# Tuning a minibinder against a Moraxella PIN domain

The target is a PIN domain from Moraxella: MTTYVIDTNVLLRYLLRDDERQYQLAKPYFISKQHNLYLPIHVLCEAVWFIKHRLKVPRCAIAALLTDLVASDNVITEKNSFDQGIAFLQNGGDFADGVIADFVCHLEDAVLLTFDKNASKIADKFNITNELL

The starting binder is: MNYTIQLELVENDGYPSYVLMVESKDTGSINAALFSALKSKKTLVKLIREYVKEKFANDPDYDEIMKLADEVIEELKKQ

Modelled complex:
């Protein structure tokens, strides 16, 4: 069974459908169960940044799009980082900050170091050790 | 009704988009789709109906969801 690793451009064409030809080329890889689809966490961070900051899409819509994207068992991503990214996004933060914060949970004696008061507040909510500069 | 549907135009530099959100009142679950606002209204109507059909065809509330989708489509046509 083939595993397709999706780059940011392919992911955005599928999510945005702003180019119909490229959408139709990408769609079968997202809907087929005859292969695995790997979504690298950094690709997700890049795509979410574009959708949120360039396209100004609301957080709840982004969270819904991403949750639907990874709902199938044949879609593979860094599950813990993804979940923390969604949690940050849904609590007024950034998806990428949640992904970064998740690393604290997997490193010994780790502290999230940040200038972002909002990120620090959300990290506190999820019991993630952090230091606000 | 058990669902709400919202179609929101999001303005930006060069990538205006409609954000469709279908929310279940029972679970709070949201399904979302993005459509380029540069497409014609006729195309947007087609794409919205396609999305609802593909996403909710097996939902026991499909008829309710499509009725709500038709309401936002009628508002879109008035713009």
């Amino acid at each position: 069974m083939t595993t397709y690793v999706i780059d940011t451009n392919v992911l955005l064409r599928y999510l945005l459908r702003d180019d119909e030809r490229q959408y139709q080329l990408a769609k079968p890889y997202f809907i087929s169960k005859q292969h695995n689809l790997y979504l690298p966490i950094h690709v997700l961070c890049e795509a979410v940044w574009f959708i949120k900051h360039r396209l100004k899409v609301p957080r709840c819509a982004i969270a819904a799009l991403l949750t639907d994207l990874v709902a199938s068992d044949n879609v593979i991503t860094e599950k813990n980082s993804f979940d923390q990214g969604i949690a940050f996004l849904q609590n007024g933060g950034d998806f990428a900050d949640g992904v970064i914060a998740d690393f604290v949970c997997h490193l010994e004696d780790a502290v999230l170091l940040t200038f972002d008061k909002n990120a620090s507040k959300i990290a506190d909510k999820f019991n993630i050790t952090n230091e606000l500069l | 009704m058990n669902y709400t549907i919202q179609l929101e135009l999001v303005e930006n530099d060069g990538y205006p988009s409609y954000v469709l959100m279908v929310e279940s009142k029972d679970t709070g679950s949201i399904n979302a789709a993005l459509f380029s606002a540069l497409k014609s209204k006729k195309t947007l109507v087609k794409l919205i109906r396609e999305y609802v059909k593909e996403k909710f065809a097996n939902d026991p509330d499909y008829d309710e969801i499509m009725k709500l989708a038709d309401e936002v489509i009628e508002e879109l046509k008035k713009q």

All structures and binding outcomes here are computed predictions, untested by experiment.

## The sheet and the adjoining helix

What does I30Q, on the binder's third strand, do to the starting design?

Result: The modelled interface improves, and this mutant becomes the reference, the design that further mutations build on and are compared with. Ile30 rests against target Ala64, whereas Gln30 only grazes Cys60 and Ala64. The gain comes without added packing, so a polar side chain may simply suit this spot.

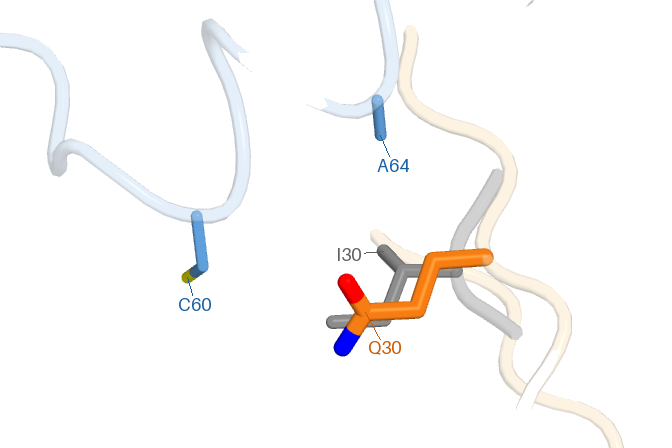
I30Q beside target Cys60 and Ala64, with the old side chain gray, the new one orange and target residues blue. Here and below, any dashes link polar atoms that lie close in one sampled model; only those that persist from model to model count as bonds in the text.

How does V10A/M21E, on the first and second strands, fare?

Result: Predicted affinity falls sharply, and the binder cannot be placed reliably. In the reference, Val10 meets target Lys56, while Met21 covers Cys60, Ala61 and Ala64. Shortening one side chain or putting a charge against that nonpolar patch could each be responsible.

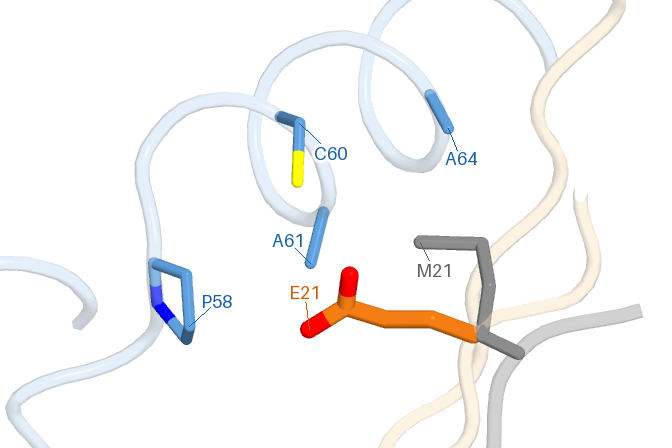
M21E with target Pro58, Cys60, Ala61 and Ala64.

What if Q30W puts a large aromatic ring on the third strand?

Result: The modelled interface deteriorates badly. Trp30 leans on target Cys60, but binder Asn12 loses its hydrogen bond to the backbone of target Leu55. The bulk may shift the binder enough to disturb contacts elsewhere.

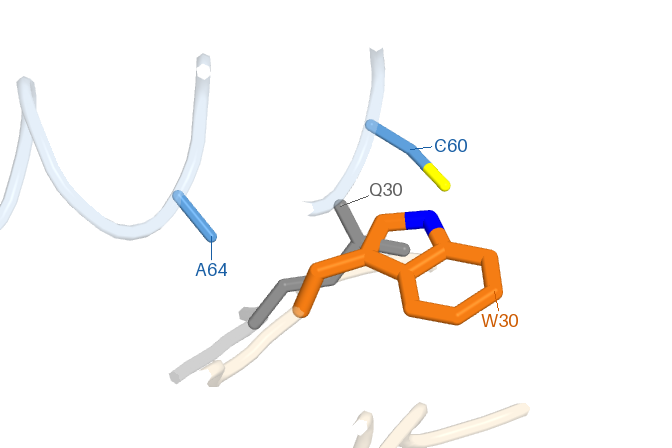
Q30W with target Cys60 and Ala64.

What follows from E23K/F35Y, on the second and third strands?

Result: The pair is predicted to be very damaging. Position 23 has no steady target contact with either charge, and Tyr35 gives up only the faint touch of Phe35 on target Leu16. The contacts do not explain so large a loss.

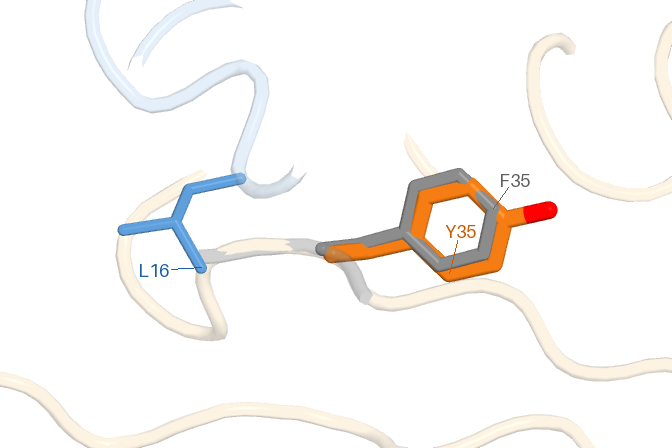
F35Y with target Leu16.

How does F35M/K55A, spanning the third strand and first helix, compare?

Result: This mutant is far less likely to bind, by the model, and has no dependable pose. Ala55 cannot keep the salt bridge from Lys55 to target Asp68. That is a plausible cause, although replacing Phe35, which brushes target Leu16, may also matter.

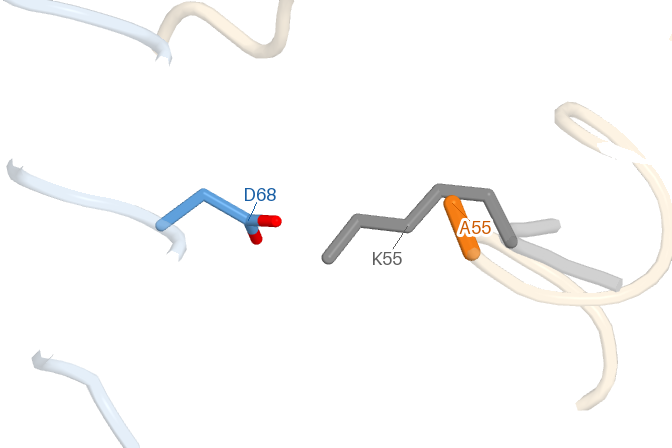
K55A with target Asp68.

What happens when L47K adds a charge to the first helix?

Result: Predicted affinity falls steeply. Leu47 lies against target Arg17, while Lys47 instead forms a salt bridge with Glu20. The third strand gains some contacts, but binder Ala32 leaves target Ala61, binder Leu34 leaves target Leu65, and the binder's Asn12 hydrogen bond disappears. The new charge pair apparently cannot pay for this rearrangement.

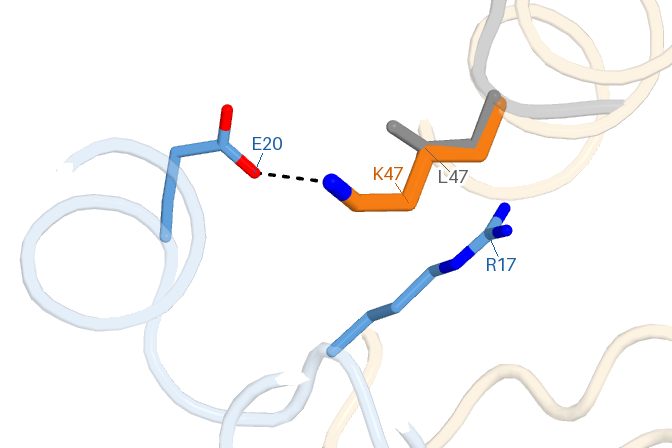
L47K with target Arg17 and Glu20.

## The middle of the third strand

What does N31H change?

Result: The mutation is predicted to be advantageous and joins I30Q in the reference. Asn31 hardly reaches target Ala64 and Asp68, but His31 sits against Asp68 and hydrogen-bonds to it. The ring probably supplies both a packing surface and a well-placed donor for the carboxylate.

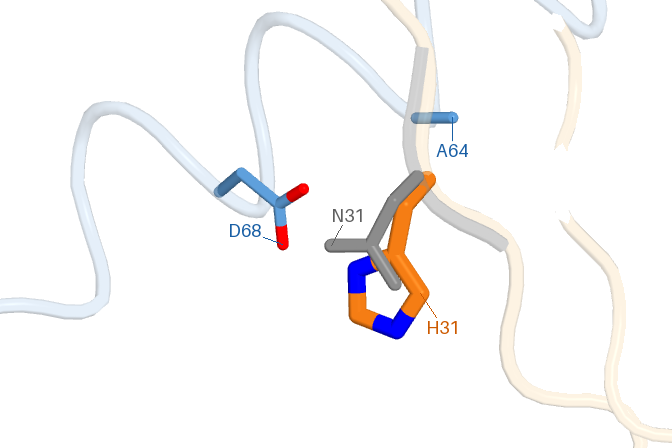
N31H with target Ala64 and Asp68.

And A32R, one position along?

Result: The mutant is far inferior by the score, with no trustworthy placement. Ala32 nestles against target Ala61 and Leu65, where a long, charged arginine probably has no room.

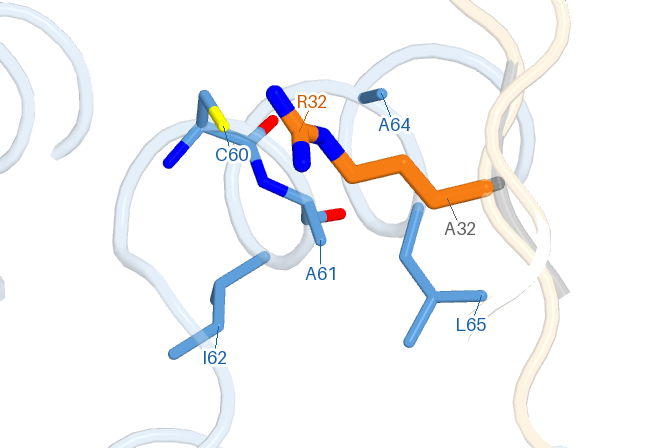
A32R laid onto the earlier design's pose, with target Cys60, Ala61, Ile62, Ala64 and Leu65.

What about A32S/E54D, a hydroxyl on the strand and a shorter acid on the helix?

Result: The modelled interface deteriorates. Ser32 keeps alanine's contacts, adds target Ala64 and hydrogen-bonds to the backbone of Ala61. Asp54, like Glu54, forms a salt bridge with target Lys27. Burying a hydroxyl or shortening the acid may carry a cost, but the contacts show no clear cause.

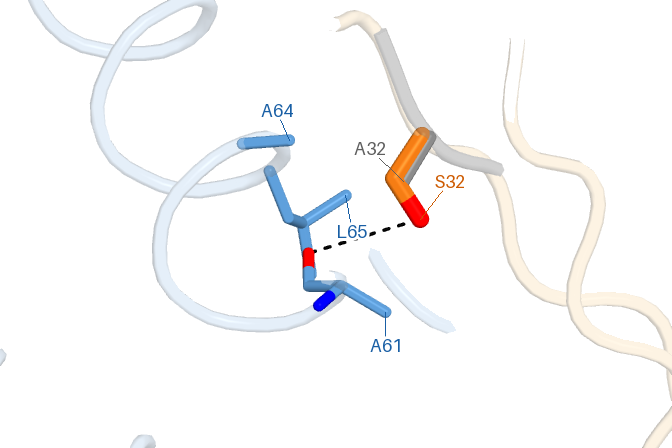
A32S with target Ala61, Ala64 and Leu65.

How does the binder respond to L34V/L47P, again on strand and helix?

Result: Predicted affinity falls. Val34 retains target Val57 but trades Leu65 for Leu16, and binder Met21 loses target Ala64. Pro47 still meets target Arg17, though proline tends to disrupt helices. Either mutation could account for the decline.

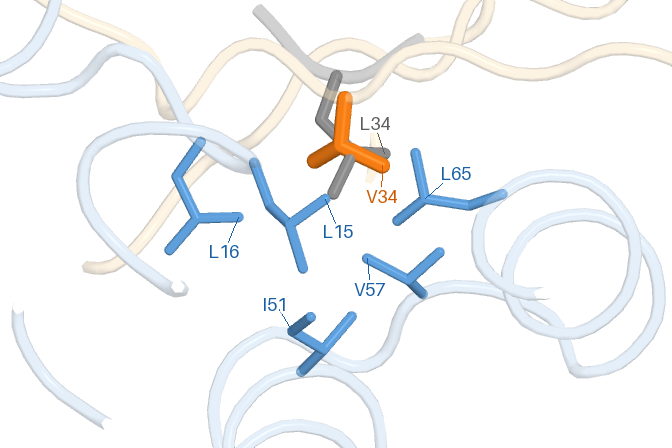
L34V with target Leu15, Leu16, Ile51, Val57 and Leu65.

What if H31T swaps the ring for a small, branched side chain?

Result: This mutant is inferior by the score. Thr31 only skims target Ala64, losing both the packing and the hydrogen bond with Asp68. Like asparagine, threonine seems to lack the reach or geometry to engage that acid.

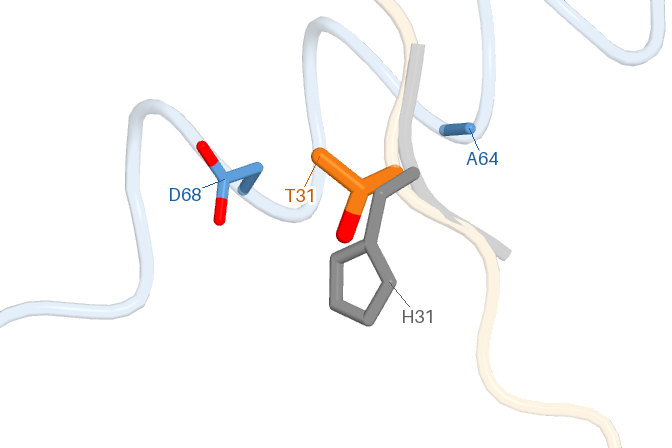
H31T with target Ala64 and Asp68.

## The rim of the interface

Does K46R, on the first helix, make a difference?

Result: It is predicted to be tolerated, with no clear gain, so the reference keeps Lys46. The lysine has no steady partner on the target. Arg46 comes near the like charge of target Arg17, apparently at little cost.

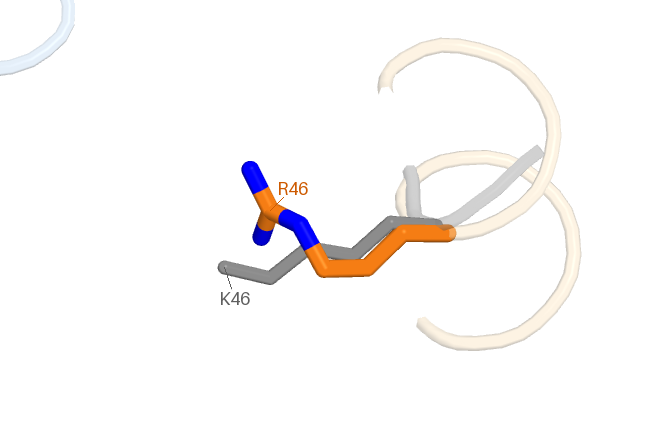
K46R, with no target residue close enough to draw.

What does lengthening a loop acid with D13E do?

Result: Predicted affinity holds about level, and the reference stands. Neither Asp13 nor Glu13 makes a lasting target contact, and the charge is conserved.

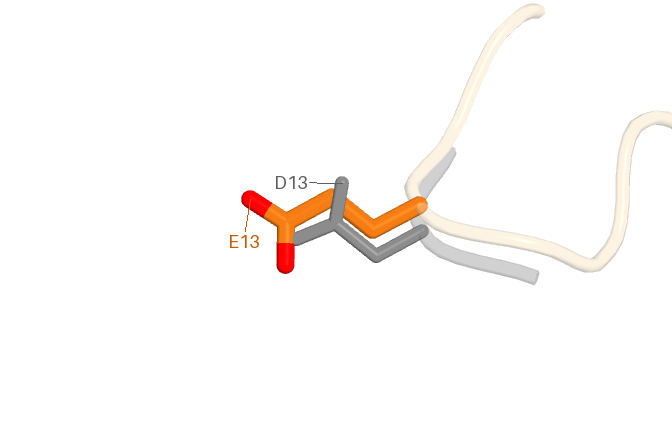
D13E, with no target residue near enough to show.

## The face of the sheet and its flanks

How does M21F, on the second strand, fare?

Result: The modelled interface is about as good as before, and Met21 stays. Phe21 still covers target Cys60 and Ala61 but not Ala64, while binder Ala32 loses target Leu65. This patch seems to accept either hydrophobic shape.

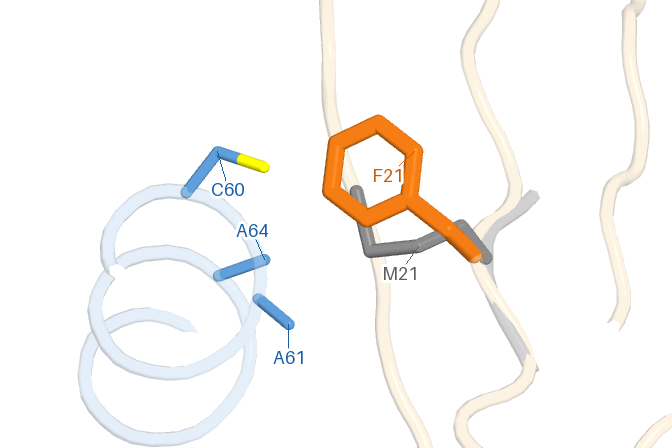
M21F with target Cys60, Ala61 and Ala64.

What comes of E8L/L34M, on the first and third strands?

Result: The modelled interface deteriorates severely. Position 8 merely grazes target Pro58 either way, and Met34 keeps target Val57 and Leu65 while adding Leu16. Other contacts appear too, but binder Met21, Ala32 and Leu47 lose target Ala64, Ala61 and Arg17, respectively. The binder may be seated differently, though neither mutation can be singled out.

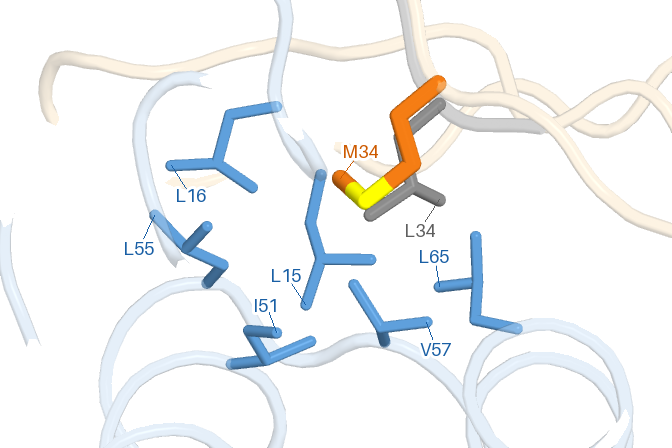
L34M with target Leu15, Leu16, Ile51, Leu55, Val57 and Leu65.

And L34A on its own?

Result: By the model, binding becomes much less likely, and no convincing pose emerges. Leu34 fits against target Val57 and Leu65, so trimming it to a methyl group probably leaves a gap in the hydrophobic center of the interface.

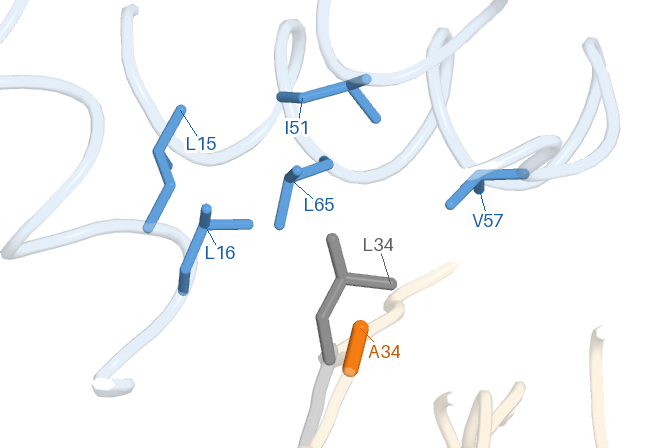
L34A laid onto the earlier design's pose, with target Leu15, Leu16, Ile51, Val57 and Leu65.

What does S29R/K39N, on the third strand and the following loop, do?

Result: Predicted affinity rises, and both mutations enter the reference. Position 29 has no steady target contact before or after. Lys39 scarcely touches target Arg17, whereas Asn39 hydrogen-bonds to its backbone. Binder Leu34 gains packing with target Leu16 and Ile51 and a backbone hydrogen bond to Arg17. Meanwhile binder Met21 loses target Ala64, and binder Glu50 loses its salt bridge to Arg17. Removing a positive charge near that arginine may let the loop settle closer, but K39N is not tested alone.

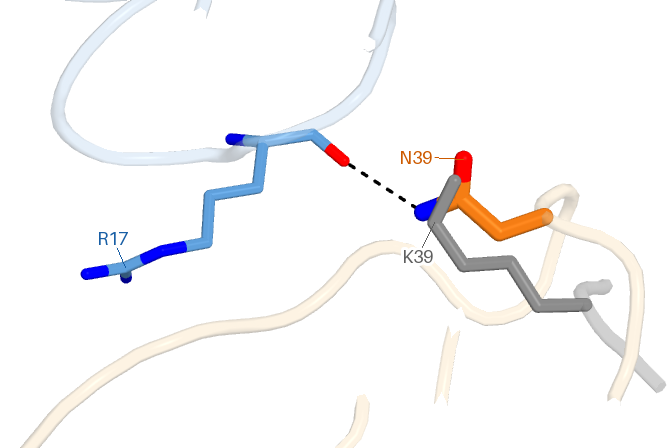
K39N with target Arg17.

## The whole interface

The best design carries S29R/I30Q/N31H/K39N. It is far superior to the start by the score, and its interface is predicted with confidence.

Its sequence is: MNYTIQLELVENDGYPSYVLMVESKDTGRQHAALFSALNSKKTLVKLIREYVKEKFANDPDYDEIMKLADEVIEELKKQ

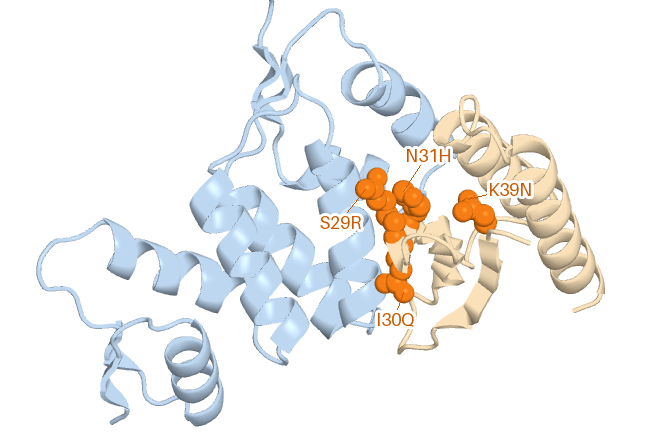
The final complex, with the target pale blue, the binder pale orange and side chains that differ from the start as orange spheres.

Against this target, the predictions favor a sheet with a well-fitted hydrophobic face. Leucine is preferred at binder position 34, where it meets target Leu16, Ile51, Val57 and Leu65. Position 32 suits a small alanine against target Ala61, and position 21 accepts methionine or phenylalanine. Binder Val10, Tyr15 and Val19 extend the packing over target Leu55 to Val57.

Around that face, the predictions favor precisely placed polar groups. Binder His31 and Lys55 engage target Asp68, binder Asn12 and Asn39 hydrogen-bond to the target backbone at Leu55 and Arg17, and glutamine is preferred at binder position 30. On the binder's helix, Leu47 rests on target Arg17 and Tyr23, Lys46 pairs with target Glu20, and Glu50 and Glu54 pair with target Lys27.

The clearest things to avoid, by the model, are tryptophan at binder position 30, threonine at 31, arginine at 32, alanine at 34 and lysine at 47. An acid at 21 and the replacement of Phe35 or Lys55 also warrant caution, although that evidence comes only from paired mutations.